# Designing a minibinder for a MaoC family dehydratase domain

The target is a MaoC family dehydratase N-terminal domain-containing protein from Micrococcales.

Target sequence: MAIAQKTVDNDLIDSIRSNIGNARTEDLGVITALDIRRYARASGETNPLYLDREFARSNGYEDIIAPPNMLVSVLTWDEGSSVEQLRVDGTEQAGTLEGVPAEGYRLMGAGEDVTFFDQVYPGDHLTMTTDTRDVWLRESKSGPMAIAKVLRTYFANGHKVLESTQTFLIR

Starting binder: MRRPFNLGEFDDDDYYVTIDAEEDDDGDLYVYAEAYKADDDDDDDAEFRFTLKKTDDGPTARLSPSGLGPIFNSIIDLILKLFR

Computed backbone of the complex, before any changes:
Amino acid sequence: MAIAQKTVDNDLIDSIRSNIGNARTEDLGVITALDIRRYARASGETNPLYLDREFARSNGYEDIIAPPNMLVSVLTWDEGSSVEQLRVDGTEQAGTLEGVPAEGYRLMGAGEDVTFFDQVYPGDHLTMTTDTRDVWLRESKSGPMAIAKVLRTYFANGHKVLESTQTFLIR
Amino acid sequence: MRRPFNLGEFDDDDYYVTIDAEEDDDGDLYVYAEAYKADDDDDDDAEFRFTLKKTDDGPTARLSPSGLGPIFNSIIDLILKLFR
């Protein structure tokens, strides 16, 4: 039996807002050369910077580098389907926003602004900090919805390598 | 205010990609790549966007959306290398 959908209201907004300013950090572990090569091949990357250490070194890098989108795709890319299929399913993004109950709402990704600061190398210890930046109610023709902005910041050995601001739509 | 200028356009089966640049009043260069779904005639929001900005901490690139086109990683690595 399908779970009945709840209406977005100020109680949901307040639940999400309670997380603003309460950033949390996750330990993502150590990225390996094998992780990088597997990701590059699975995503169709043929650029030797991600696959061939000698090529990368001849281009001024210490080792192969992680493809820039590797950390971004943890949120959306590695589903193996077209972006359209990901959007239709919607459920692929349900576990990434604190304050939203597990059932009763549809959580959808609506875009992601990413700033890249530096490359990631094999052996780097990755951490990620999540910080809810804003949430507000928006009226639409199909009823009220919530818009949330979430900042994620990625560090390699304590050095910032990427920032992501993701917009969520909640119905 | 500096005027944006086009660096190029790219079209594939799933996306139409534009690449533009502009320099702000502080001299920071912004490079914008936007990807739109090729079969979504009514949606003028980009599925993918990134921005490069030179900062005090070194070169950066900024990107939105969640979807990624076939040239994304190559553009980011090129821009990071140019501003390194």
């Amino acid at each position: 039996m399908a779970i009945a959908q709840k209406t977005v209201d100020n109680d949901l907004i307040d639940s999400i807002r309670s997380n603003i300013g309460n950033a949390r950090t996750e330990d993502l572990g150590v990225i390996t050369a094998l992780d990088i090569r597997r990701y590059a091949r699975a995503s169709g990357e043929t650029n030797p910077l991600y696959l061939d250490r000698e090529f990368a070194r001849s281009n001024g890098y210490e080792d192969i580098i992680a493809p820039p989108n590797m950390l971004v795709s943890v949120l959306t890319w590695d589903e193996g389907s077209s972006v359209e299929q990901l959007r239709v399913d919607g459920t692929e993004q349900a576990g990434t926003l604190e304050g939203v109950p597990a059932e009763g709402y549809r959580l959808m990704g609506a875009g992601e602004d990413v700033t890249f600061f530096d490359q990631v190398y094999p052996g780097d210890h990755l951490t990620m900090t999540t910080d809810t930046r804003d949430v507000w109610l928006r009226e639409s023709k199909s009823g009220p919805m919530a818009i949330a902005k979430v900042l994620r910041t990625y560090f390699a050995n304590g050095h910032k390598v990427l920032e992501s601001t993701q917009t969520f739509l909640i119905r | 205010m500096r005027r944006p200028f086009n660096l190029g356009e790219f079209d594939d089966d799933d996306y139409y990609v534009t690449i533009d640049a502009e320099e702000d009043d502080d001299g920071d260069l912004y490079v914008y790549a936007e990807a739109y779904k090729a079969d979504d005639d009514d949606d003028d929001d980009a599925e993918f966007r990134f921005t490069l900005k030179k900062t005090d901490d070194g070169p950066t690139a900024r990107l939105s959306p969640s979807g990624l086109g076939p040239i994304f990683n190559s553009i980011i690595d090129l821009i990071l290398k140019l501003f390194r």

All structures and binding changes here are computed predictions, not laboratory measurements.

## The binder's fifth strand, adjoining loop and helix

Problem: Would p.Ala61Val, in the fifth strand, change predicted binding relative to the parent, the best design so far?

Solution: No, essentially no change is predicted, so the starting binder remains the parent. Neither docks convincingly, leaving no reliable contacts to compare.

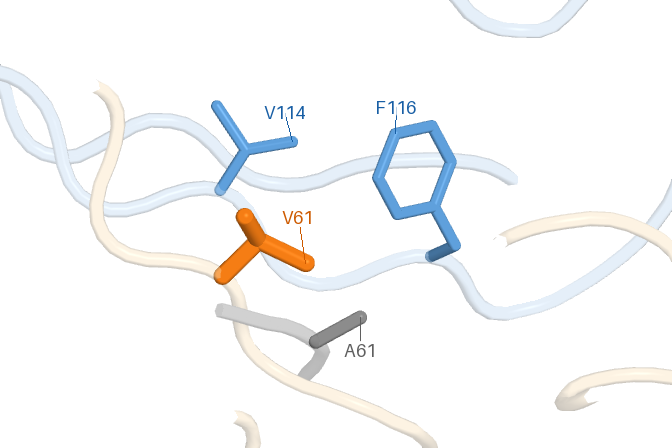
The p.Ala61Val edit near target Val114 and Phe116, with the old binder overlaid on the new pose (old side chain gray, new orange, target blue). Here and below, any dashes link polar atoms that lie close in one sampled model; the text goes by what most predictions agree on, which may be fewer bonds.

Problem: True or false: p.Ser64Thr/p.Leu80Met binds less tightly than the parent in the model.

Solution: False; predicted binding is roughly equal, and the parent stays. These conservative loop and helix edits leave the binder's placement uncertain.

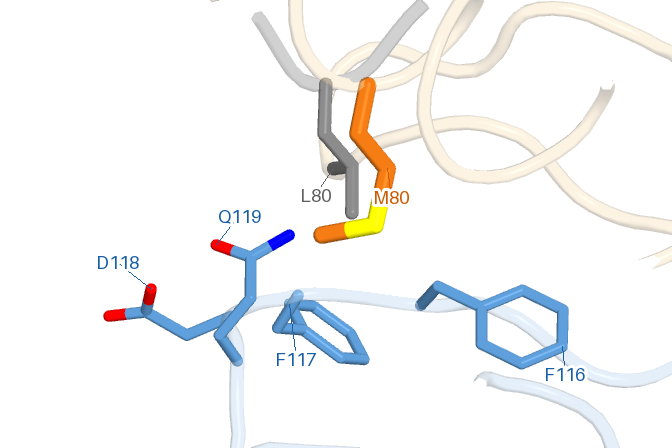
The p.Leu80Met edit with target Phe116, Phe117, Asp118 and Gln119.

Problem: May I ask whether p.Pro65His/p.Asn73His, in the loop and helix, is bad news for predicted binding?

Solution: Yes, it is bad news, and the variant is dropped. Without a dependable pose on either side, contacts cannot explain why.

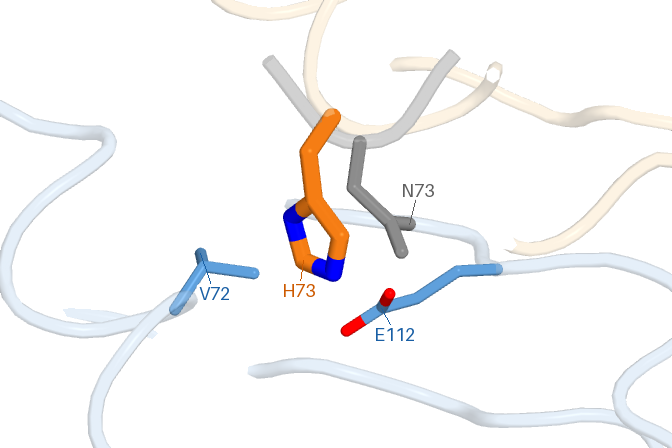
The p.Asn73His edit near target Val72 and Glu112, with the old binder overlaid on the new pose.

Problem: Is my colleague right that p.Pro59Leu, in the fifth strand, binds more poorly than the parent in the model?

Solution: No, it is predicted to bind far more strongly and becomes the parent. A defined pose emerges, with binder Leu59 hydrogen bonding backbone to backbone with target Phe116. Proline lacks an amide hydrogen and fits strands poorly, so removing it probably lets the two proteins' strands pair.

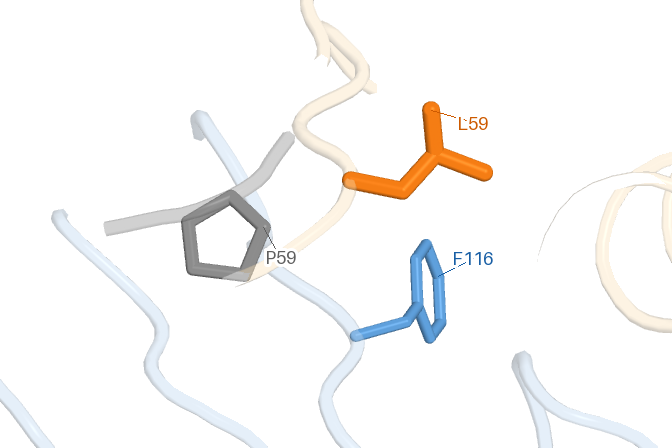
The p.Pro59Leu edit beside target Phe116, with the old binder overlaid on the new pose.

## The binder's helix and strands

Problem: Would you expect p.Gly69Pro/p.Ser74Asp to help the binder engage the target?

Solution: Yes, it should help, and both edits are carried forward. In the binder's loop, Pro69 grazes target Asn69 where glycine made no lasting contact, and Leu68 now packs against target Asn69 and Val72. Binder Asp74, in the helix, still hydrogen bonds to target Asn47, but loses serine's bond with target Tyr50 and approaches the like-charged target Glu45. Loop stiffening may outweigh that repulsion, though neither edit is tested alone.

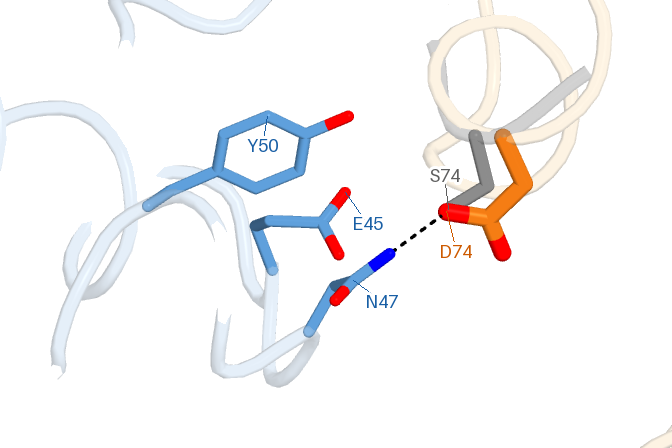
The p.Ser74Asp edit with target Glu45, Asn47 and Tyr50.

Problem: Would p.Leu59Ala/p.Pro70Gln leave the modelled binding any different?

Solution: Yes, far weaker, so the parent stays. Binder Ala59 retains the backbone bond to target Phe116. Binder Gln70 rests on target Glu45, as proline did, and adds a bond to target Ser43's backbone. These contacts do not explain the loss. Alanine may support the strand less well, or proline may be useful at the helix's start.

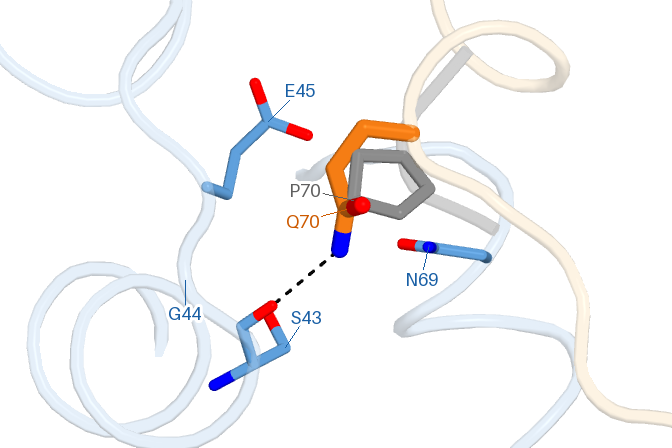
The p.Pro70Gln edit with target Ser43, Gly44, Glu45 and Asn69.

Problem: True or false: p.Gly8His/p.Leu80Met is predicted to bind less tightly than the parent.

Solution: False; it binds more tightly in the model and becomes the parent. Binder position 8, in the first strand, makes no persistent target contact either way. Binder Met80 reaches target Phe116 and Phe117, whereas leucine reached only the former. Flexible methionine suits aromatic surfaces and may explain the gain, although His8 could contribute indirectly.

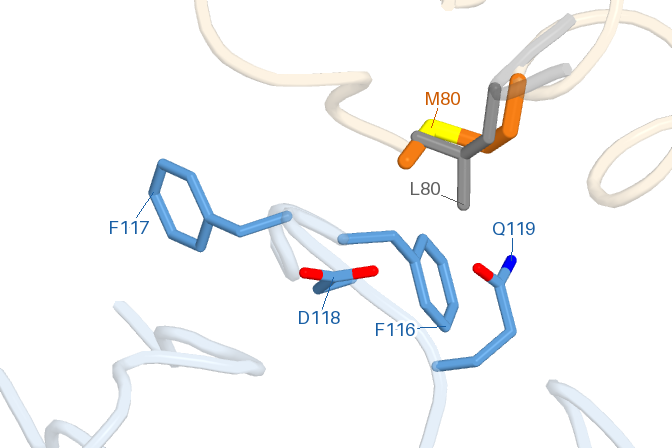
The p.Leu80Met edit with target Phe116, Phe117, Asp118 and Gln119.

Problem: Might I ask whether p.Glu47Val/p.Thr60Ser, in the fourth and fifth strands, is bad news for predicted binding?

Solution: Yes, very bad news, and it is discarded. Binder position 47 stays clear of the target, and binder Ser60 preserves threonine's hydrogen bond to target Thr115. Binder Leu68 loses its backbone bond with target Asn69. Serine favors strands less than threonine does, but either edit could be responsible.

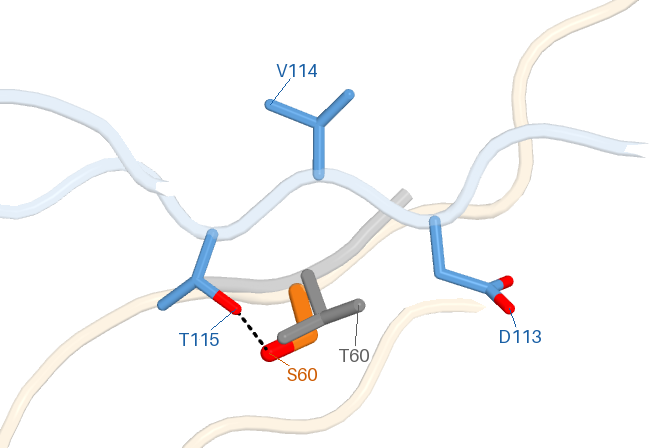
The p.Thr60Ser edit with target Asp113, Val114 and Thr115.

Problem: My colleague thinks p.Ala61Val/p.Asn73Ser binds more poorly than the parent in the model. What is your opinion?

Solution: Predicted binding is comparable, and the parent stays. Binder Val61 keeps alanine's backbone pairing with target Val114. Binder Ser73 retains asparagine's hydrogen bonds to target Glu45 and Asn69 and its packing on target Tyr50 and Pro68, but no longer packs against target Pro67 or Asn69. A small polar side chain seems sufficient here.

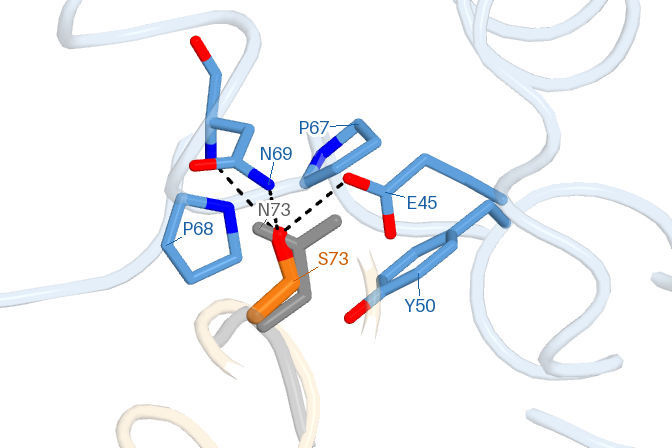
The p.Asn73Ser edit with target Glu45, Tyr50, Pro67, Pro68 and Asn69.

Problem: Would you expect p.Thr60Ser/p.Ile76Val to improve engagement?

Solution: No, it should hinder engagement, so it is dropped. Binder Ser60 again bonds to target Thr115, and binder Val76, in the helix, still meets target Pro68 and Phe116. However, binder Leu68 loses its hold on target Asn69, and binder Arg62 its packing on target Asp113. Each edit removes a methyl group, perhaps loosening the fit.

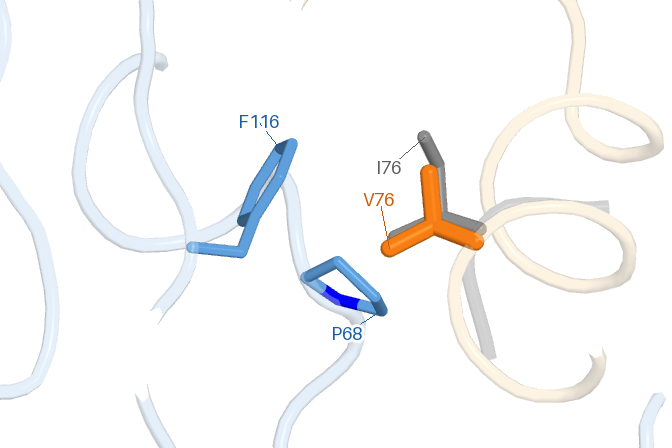
The p.Ile76Val edit with target Pro68 and Phe116.

## The loop at the end of the paired strand

Problem: Would p.Leu63Phe/p.Asn73Gly make any difference to predicted binding?

Solution: Yes, it weakens it, and the parent stays. Like leucine, binder Phe63 lies against target Val72, Glu112 and Val114 and pairs with Glu112's backbone. Binder Gly73 gives up all of asparagine's side-chain contacts, keeping only a backbone bond to target Asn69. Glycine also destabilizes helices, making it the likelier culprit, though phenylalanine is not cleared.

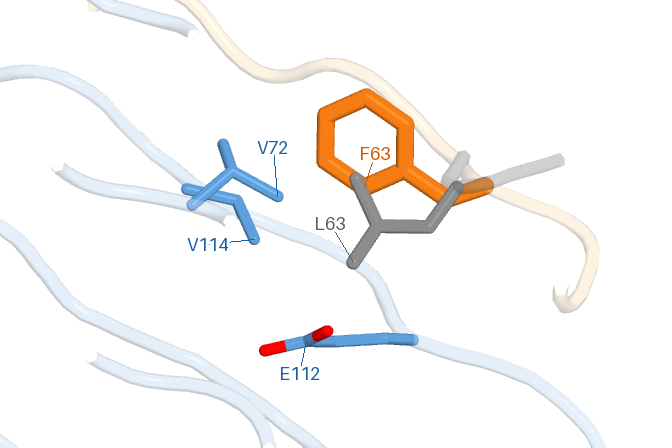
The p.Leu63Phe edit with target Val72, Glu112 and Val114.

Problem: True or false: p.Leu63Pro binds less tightly than the parent in the model.

Solution: True, far less tightly, and it is set aside. Binder Pro63 only brushes target Glu112, losing leucine's backbone bond there and its packing on target Val72 and Val114. Binder Ser64 picks up bonds to target Glu112, apparently too little to compensate.

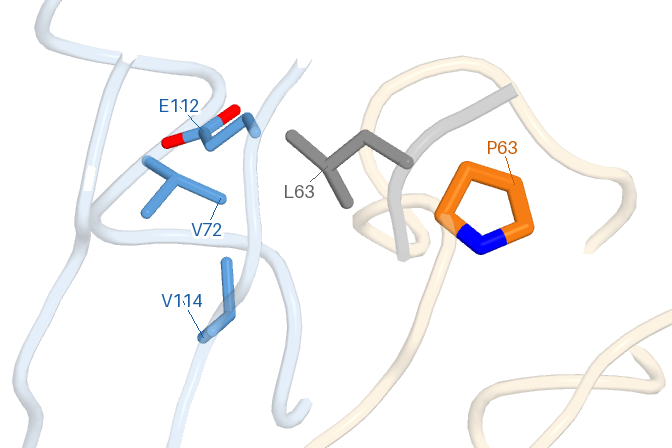
The p.Leu63Pro edit with target Val72, Glu112 and Val114.

Problem: May I ask whether p.Leu63Ala spells trouble for predicted binding?

Solution: Yes, serious trouble, so leucine stays. Binder Ala63 keeps the backbone bond to target Glu112 but loses the packing against target Val72, Glu112 and Val114. Together with the proline result, this suggests that the site needs a sizeable hydrophobic side chain, and that backbone pairing alone is insufficient.

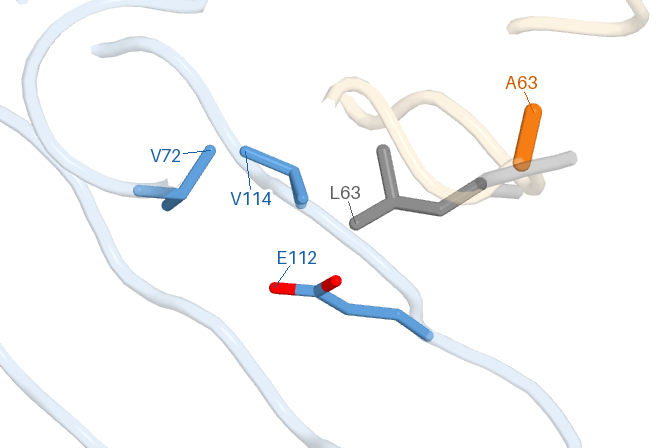
The p.Leu63Ala edit with target Val72, Glu112 and Val114.

## The helix face and neighboring strand

Problem: Is it true, as my colleague thinks, that p.Gly58Asn/p.Ile76Thr has poorer predicted binding than the parent?

Solution: Yes, far poorer, and it is discarded. The variant no longer docks reliably. In the parent, binder Gly58 skims target Thr115, Phe116 and Phe117, while binder Ile76 packs against target Pro68 and Phe116. Asparagine may crowd the strand, or polar threonine may suit that nonpolar patch poorly.

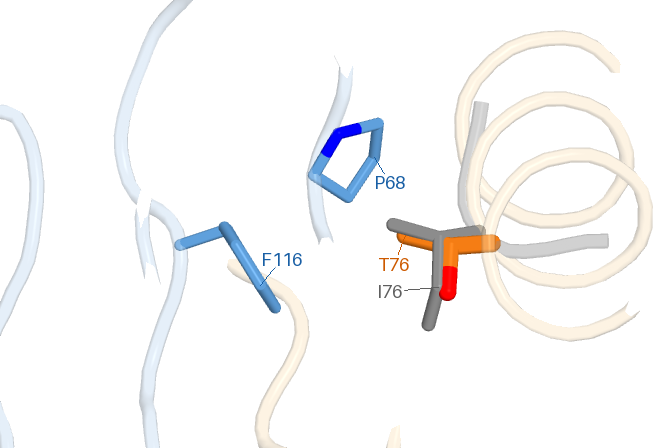
The p.Ile76Thr edit with target Pro68 and Phe116.

Problem: Would you expect p.Asn73Arg to help the binder engage?

Solution: No, it should greatly hinder engagement, so asparagine stays. Binder Asn73 nestles among target Tyr50, Pro67, Pro68 and Asn69 and bonds to target Glu45; with arginine, no trustworthy pose remains. Since serine is tolerated, arginine is probably too long, despite the nearby negative charge.

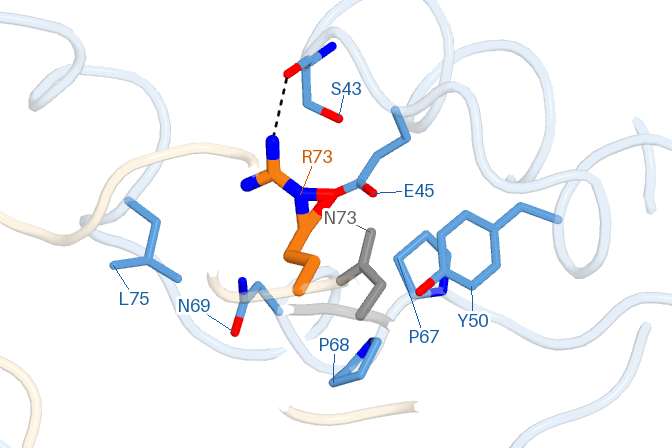
The p.Asn73Arg edit with target residues including Glu45, Tyr50, Pro67, Pro68 and Asn69.

Problem: Would p.Arg62Lys/p.Asp74Trp alter the modelled binding?

Solution: Yes, it weakens it, and the parent stays. Binder Lys62 keeps arginine's salt bridge to target Asp113 but not its packing. Binder Trp74 removes the like charge near target Glu45, yet forfeits the bond to target Asn47 and only grazes target Tyr50. Binder Leu63 also slips off target Val72. Either edit could account for the decline.

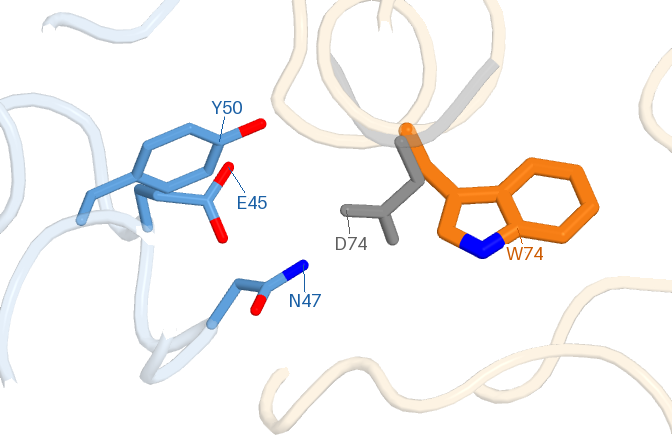
The p.Asp74Trp edit with target Glu45, Asn47 and Tyr50.

## What this target wants

The best design is p.Gly8His/p.Pro59Leu/p.Gly69Pro/p.Ser74Asp/p.Leu80Met, with a confidently modelled interface and far stronger predicted binding than the start.

Final binder: MRRPFNLHEFDDDDYYVTIDAEEDDDGDLYVYAEAYKADDDDDDDAEFRFTLKKTDDGLTARLSPSGLPPIFNDIIDLIMKLFR

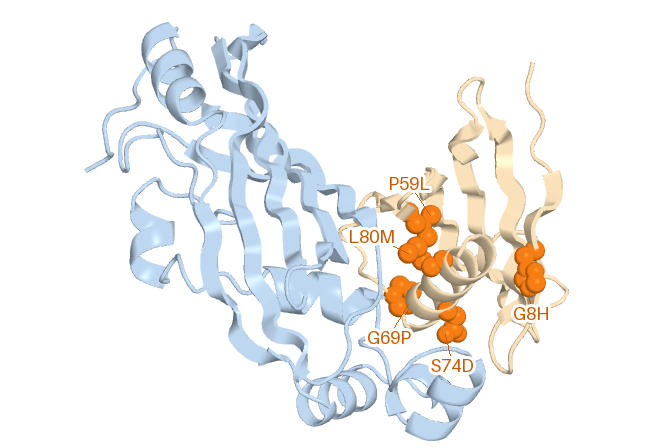
The final complex, target pale blue and binder pale orange, with side chains that differ from the start as orange spheres.

The predictions favor backbone pairing of binder positions 59, 61 and 63 with target Phe116, Val114 and Glu112. Between them, binder Thr60 hydrogen bonds to target Thr115, and binder Arg62 forms a salt bridge with target Asp113.

They also favor substantial hydrophobic side chains: binder Leu63 and Leu68 against target Val72, binder Phe72 and Ile76 against target Pro68 and Phe116, and binder Met80 across target Phe116 and Phe117. Binder position 73 suits a small polar residue, asparagine or serine, bonding to target Glu45 and Asn69.

In the binder, the clearest things to avoid are proline at 59 or 63, alanine at 63 and arginine at 73. Shrinking Thr60 or Ile76 and replacing Pro70 also look unfavorable, though that evidence comes only from paired edits.